The starting design was an 89-residue minibinder directed against FliS, a flagellar secretion chaperone from an unclassified Candidatus Tectomicrobia bacterium. All structures and binding outcomes described here were computed, and none was measured.

Target sequence: MNARNSYAAYRDVGVKTASPVQLVVLLYEGAVKHIRKGEALLQGEDTFHEAAEHLLKAMGIITELAGVLKPHASPELARNLSGIYQYVLGLISKSLRERDPEALPEAAGIMESLGAAWREISQGAA

Starting binder sequence: MSAEERLERAFDRFFRAHAEAYIRMLRRQGRPPESEADLIEEAREALGDLFIDLKPALVAAAGGVGDEETVERVFERVLERFLEAMERV

Modelled complex:
Amino acid sequence: MNARNSYAAYRDVGVKTASPVQLVVLLYEGAVKHIRKGEALLQGEDTFHEAAEHLLKAMGIITELAGVLKPHASPELARNLSGIYQYVLGLISKSLRERDPEALPEAAGIMESLGAAWREISQGAA
Amino acid sequence: MSAEERLERAFDRFFRAHAEAYIRMLRRQGRPPESEADLIEEAREALGDLFIDLKPALVAAAGGVGDEETVERVFERVLERFLEAMERV
């Protein structure tokens, strides 16, 4: 809860200067960045705690994505969107639990693909 | 490529990216082979609901193409085409 509150304070500054879609794109990009940093560091003896910190940050960002998008949500939207994010969260959690980065390329790939789609809508429209 | 054509491609890619993620999630739940048609229909219904619920955000994100009515028309056309393509699977 306090860690999520710290993320919220940081996001509040960004939200004041960015549109909702720009915020969504930034969140996807941040999640990908942290997943990939965690992947690179996960199996090191001296870097496991740093890897875990990155992966936990990514999980927090993914949790925030559902909140950013829910203003238009029916209960059905919350369940369907949550399903995709819960799958990715599960991949990251598995990697932390097993100290094995094998699932992280898939997690990063999904988030990168979804983020690219949001970015293309906001940019390709112009 | 015209702005409208770029928007059509962007919506199509958006729908496909989310559909791929959703179907991957469903398949990880271990559905039986005789339920493949049911799995695709379930996905099609869930994704249709999801994309309709996201429409206001997607139209707002695409607001630079032209007027909102044009963007909404493109969205609806591409979504209908996408869902029809899923039905043929």

The binder rested on the target through two helices. On helix 1, A10, F11, F14 and H18 lay against a largely nonpolar stretch of the target comprising L114, A117, W118 and I121, while R13 formed a salt bridge with target E120. Farther along, A21, Y22, M25 and R28 covered target N80, G83, I84 and Y87, and R24 paired with target E106. On helix 2, L50, D53, L58 and A61 met target L81, L77, W118 and V21, respectively. Each variant was made from, and compared with, the best design so far, termed the template.

The edit A46->L, on helix 2, was predicted to make the binder bind much worse. The alanine had only grazed target N80, and with leucine no reliable bound arrangement was obtained. There may have been too little room for a larger side chain, although no new contacts were available to confirm this.

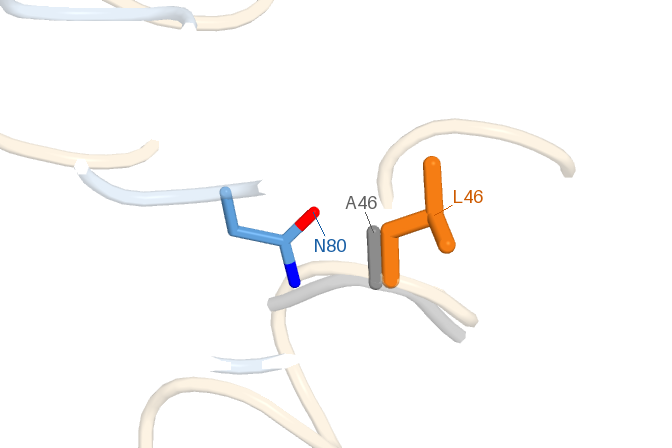
Close-up of A46->L beside target N80, with the old side chain in gray, the new one in orange and target residues in blue. Dashes in these pictures mark polar contacts in a single prediction; the text follows the consensus of the predictions, so the two can differ.

Evaluation of R24->Q, on helix 1, placed its predicted binding about level with the template. The arginine had lain against target Y87, E106 and I110 and formed a salt bridge with E106. Glutamine lost Y87 but retained the other two contacts, hydrogen bonding to E106. A neutral donor apparently served as well as a positive charge here, and the template was unchanged.

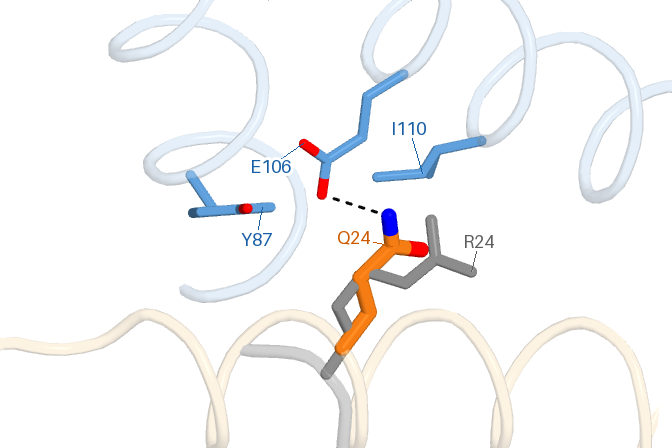
Close-up of R24->Q with target Y87, E106 and I110.

The computed effect of A57->L, on helix 2, was a large improvement in target engagement. Whereas the alanine had scarcely reached target V21 and H72, leucine nestled against P20, V21, H72 and W118. On helix 1, binder H18 also gained packing and a hydrogen bond with target W118, and binder A21 reached target L114. The leucine probably filled a vacant hydrophobic recess, burying nonpolar surface and seating both helices more closely. This variant became the template.

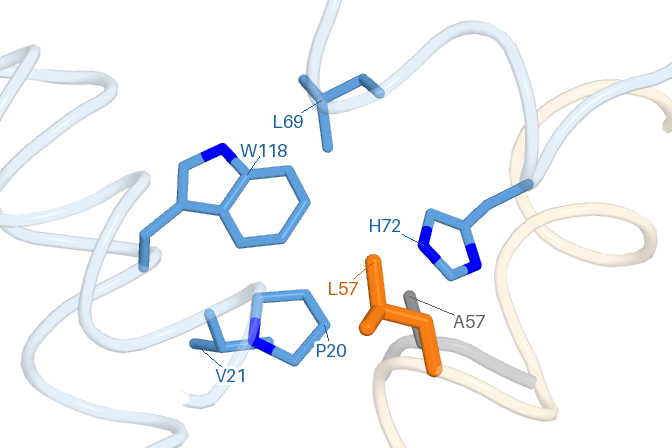
Close-up of A57->L with target P20, V21, L69, H72 and W118.

The edit R6->F, near the start of helix 1, moved predicted binding in neither direction. The arginine had made only marginal contact with target G124, while phenylalanine lay against both G124 and E120. Binder R9 gained a salt bridge with target E120, but other contacts lapsed, including that of binder L54 with target H72. An aromatic ring at this edge of the site seemed to offer no net benefit, and it was not retained.

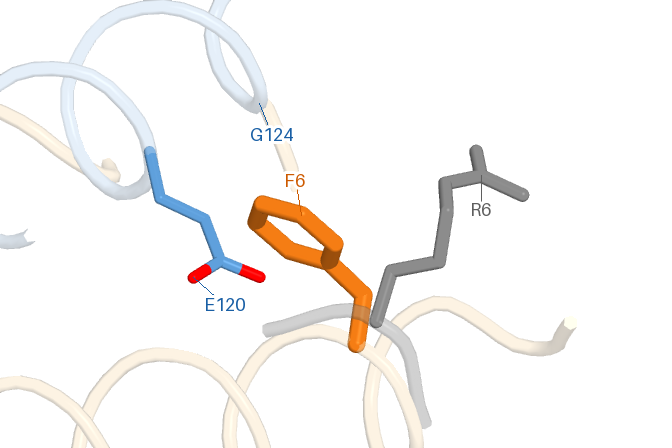
Close-up of R6->F with target E120 and G124.

With Y22->W, on helix 1, the binder was expected to bind less avidly than the template. Tryptophan touched the same target residues as tyrosine, N80 and I84, so the larger ring found no new partner. Elsewhere, binder A46 gained a backbone hydrogen bond to target N80, while binder D53 lost one to the backbone of target S74. Similar shifts in peripheral contacts need not be harmful, and they did not clearly explain the decline.

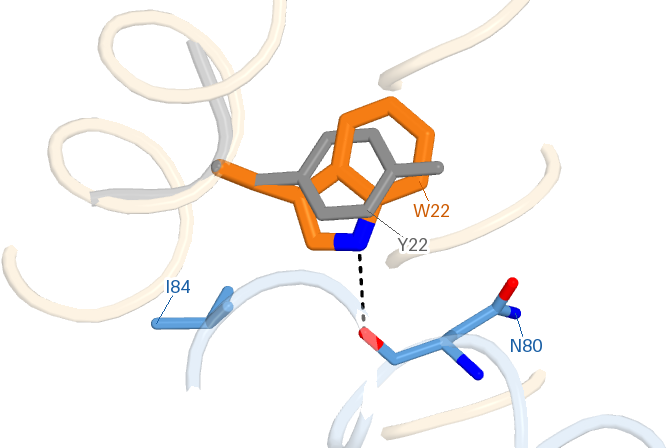
Close-up of Y22->W with target N80 and I84.

Once the binder acquired L58->R, on helix 2, the modelled complex was far less stable. The leucine had rested on target W118, and the arginine variant could not be placed on the target with confidence. A long, charged side chain was presumably ill suited to this nonpolar environment, where it would have to shed water without an acidic partner to compensate.

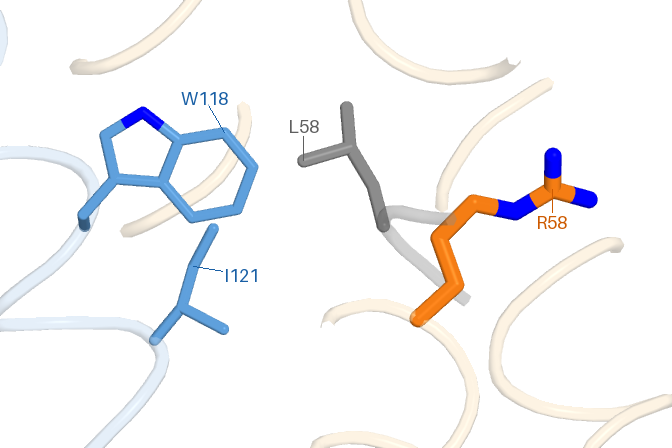
Close-up of L58->R with target W118 and I121.

The edit F14->L, on helix 1, made the binder a much poorer predicted partner for the target. Phenylalanine had spanned target A117, W118 and I121, whereas leucine reached only the first two. Binder A21 also lost its contact with target L114. Hydrophobicity alone was evidently insufficient, and the position appeared to need the reach and broad face of the aromatic ring.

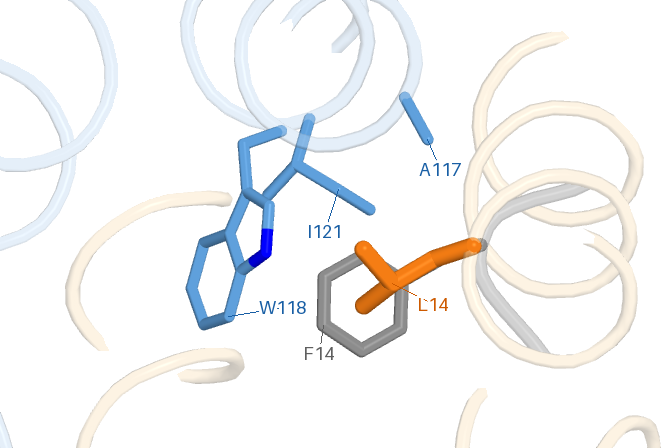
Close-up of F14->L with target A117, W118 and I121.

In predicted binding, L54->F, on helix 2, fell far below the template. The leucine had fitted against target H72 and W118. Phenylalanine gave up both and contacted L69 instead, and binder V65 lost touch with target A125. The rigid ring probably could not occupy the space that suited leucine, so the added bulk came at the expense of the existing fit.

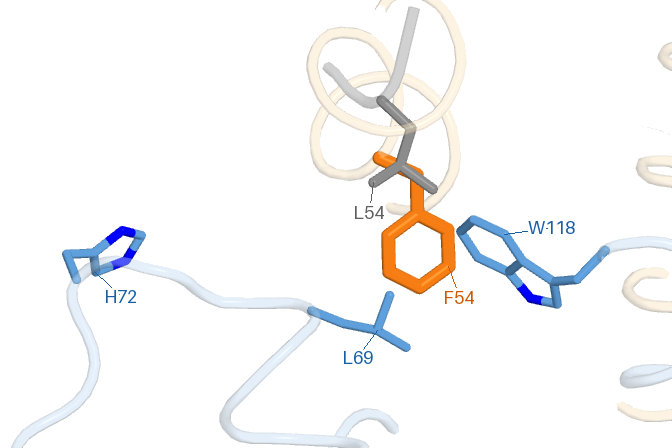
Close-up of L54->F with target L69, H72 and W118.

Together, A46->V and L57->Q, both on helix 2, greatly reduced computed target engagement. Valine contacted target N80, as alanine did in the template. Glutamine abandoned target P20, V21, H72 and W118, turning to L69 and hydrogen bonding to its backbone. The contacts of binder H18 with target W118 and of binder A21 with target L114, which had arrived with L57, disappeared too. This suggested that one polar bond could not replace the leucine's packing, but the edits were not separated, and added bulk at binder position 46 may also have contributed.

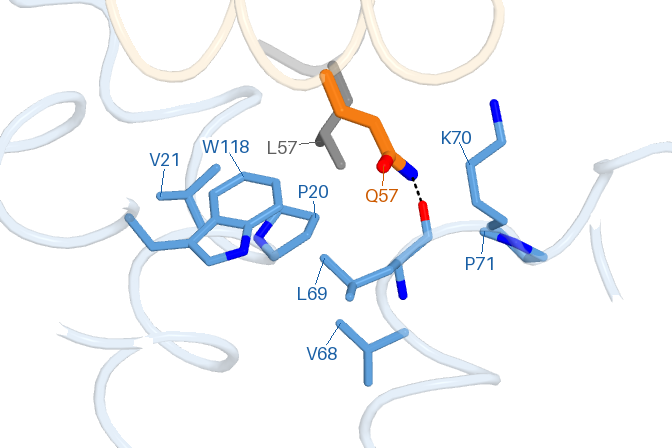
Close-up of L57->Q with target P20, V21, V68, L69, K70, P71 and W118.

The pair F14->V, on helix 1, and D49->V, on helix 2, pushed predicted binding sharply downward. In the template, F14 covered target A117, W118 and I121, and D49 touched target L77. The variant yielded no dependable model of the complex. Further shortening at position 14 was a plausible cause, given the result with leucine, and valine is also a poor helix former. The share due to either edit remained unknown.

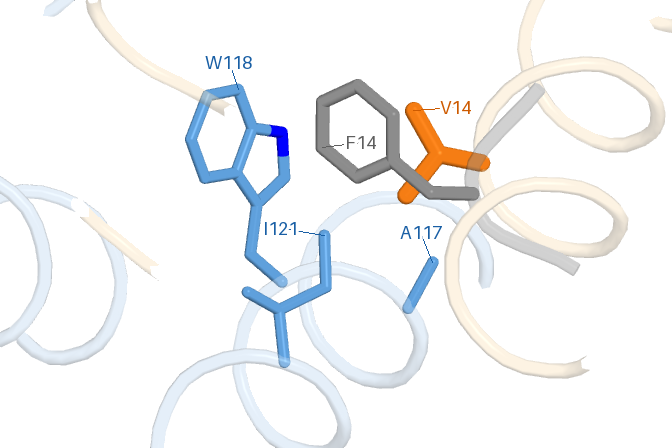
Close-up of F14->V with target A117, W118 and I121.

Carrying L58->V, the binder was expected to bind about as avidly as the template. Valine kept the contact with target W118 and added one with I121, while nearby binder L54 exchanged target H72 for L77. Set beside the arginine result, this suggested that position 58 needed nonpolar character but allowed some latitude in size. The template kept its leucine.

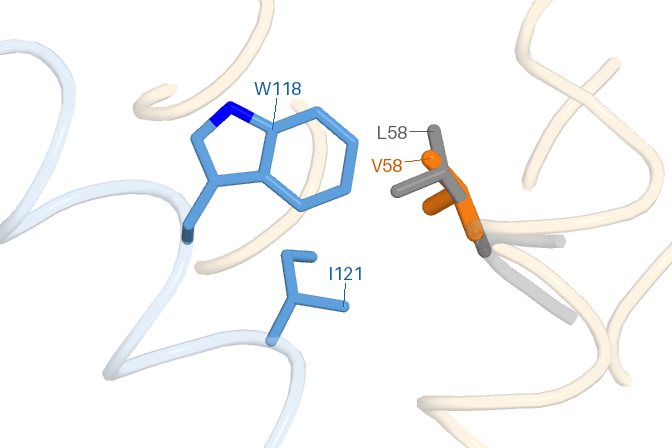
Close-up of L58->V with target W118 and I121.

When R24->Q and R28->K were introduced together on helix 1, the complex was predicted to be more stable. Q24 again replaced the salt bridge to target E106 with a hydrogen bond, keeping I110 and losing Y87. K28 lay on target Y87 and paired with E106, as R28 had in the template. On helix 2, contacts were redistributed, with binder L58 reaching target I121. Leaving one positive charge beside E106 may have relieved repulsion between the two arginines, though the contacts did not establish a cause. R24->Q alone had been neutral on an earlier template and R28->K was never tested alone, so the gain was assigned to the pair. Both edits were carried forward.

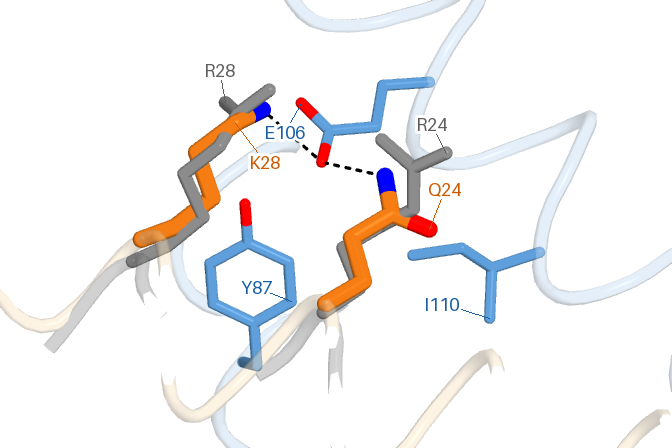
Close-up of R24->Q and R28->K with target Y87, E106 and I110.

The edit A10->V, on helix 1, was predicted to make binding much worse. The alanine had sat against target E120, and with valine no credible docked structure emerged. The helices may approach too closely here to admit a side chain that branches next to the backbone.

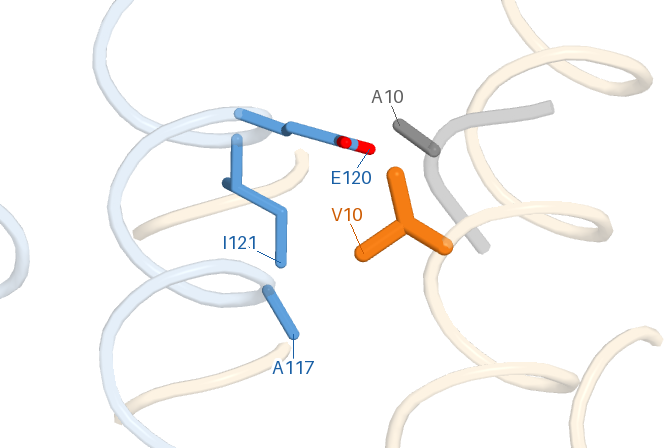
Close-up of A10->V with target A117, E120 and I121.

Evaluation of A10->F, at the same position, placed its predicted binding far below the template. In place of alanine's contact with target E120, the ring lay against A117, W118 and I121, the surface that binder F14 had occupied. The binder shifted on the target, and although R9 gained a salt bridge with target E120, F11 and F14 lost target I121 and H18 lost target L114. Both larger residues therefore pointed to a need for a small side chain, which presumably allowed its neighbors to seat properly.

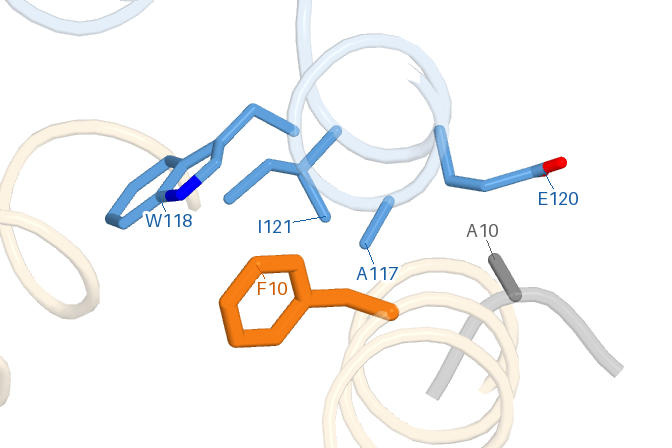
Close-up of A10->F with target A117, W118, E120 and I121.

The computed effect of D53->E, on helix 2, was improved target engagement. The aspartate had hydrogen bonded to target S74, in a loop. Glutamate bonded to the backbone of S74 and also lay against A73 and L77. Binder D49 regained target L77 and binder L54 regained H72, although L54 lost L77 and W118, and binder L58 lost target I121. The extra methylene probably let the carboxylate reach the loop while supplying some nonpolar packing. This variant became the template.

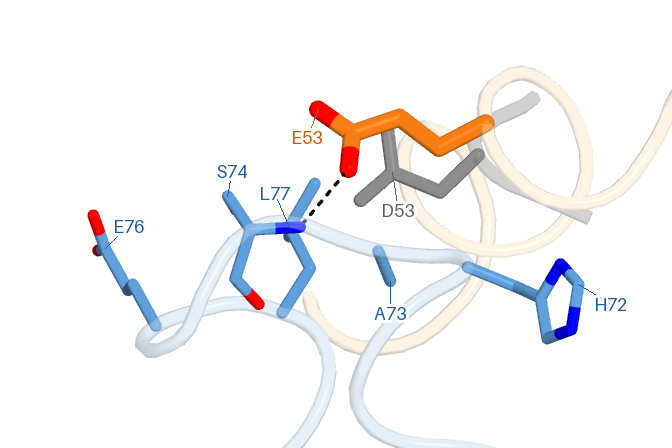
Close-up of D53->E with target H72, A73, S74, E76 and L77.

The edit R13->Y, on helix 1, left predicted binding essentially where it was. The salt bridge to target E120 gave way to ring packing against A116, A117 and E120, and binder L58 recovered target I121. The new packing seemed to offset the lost charge pair, and the edit was not adopted.

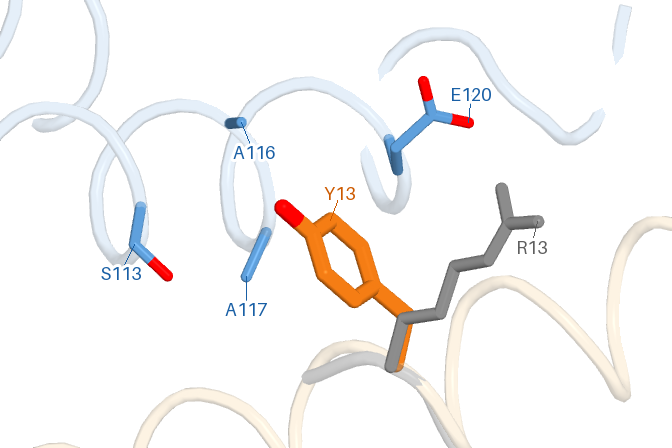
Close-up of R13->Y with target S113, A116, A117 and E120.

The best design overall combined A57->L, R24->Q, R28->K and D53->E. Its interface was modelled with confidence, and it was predicted to bind far better than the starting design.

Final binder sequence: MSAEERLERAFDRFFRAHAEAYIQMLRKQGRPPESEADLIEEAREALGDLFIELKPLLVAAAGGVGDEETVERVFERVLERFLEAMERV

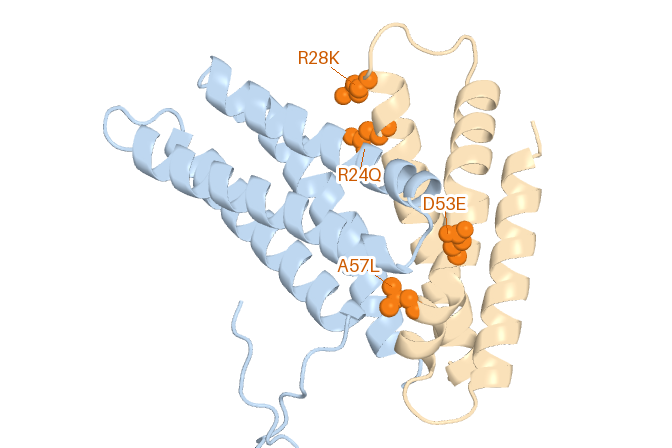
The whole final complex, with the target in pale blue, the binder in pale orange and the side chains that differ from the start as orange spheres.

Overall, the predictions favored close nonpolar packing around target W118, with side chains matched to the space available. On the binder, this meant phenylalanine at 14 across target A117, W118 and I121, leucine at 57 against target P20, V21, H72 and W118, leucine at 54, and leucine or valine at 58. At the margins, they favored glutamate at binder position 53 for the target's S74 loop, and glutamine at 24 together with lysine at 28 beside target E106, while positions 6 and 13 accepted either arginine or an aromatic residue. They argued against enlarging the alanines at binder positions 10 and 46, placing bulkier rings at 22 or 54, shrinking F14, introducing arginine at 58 and, less certainly, making position 57 polar.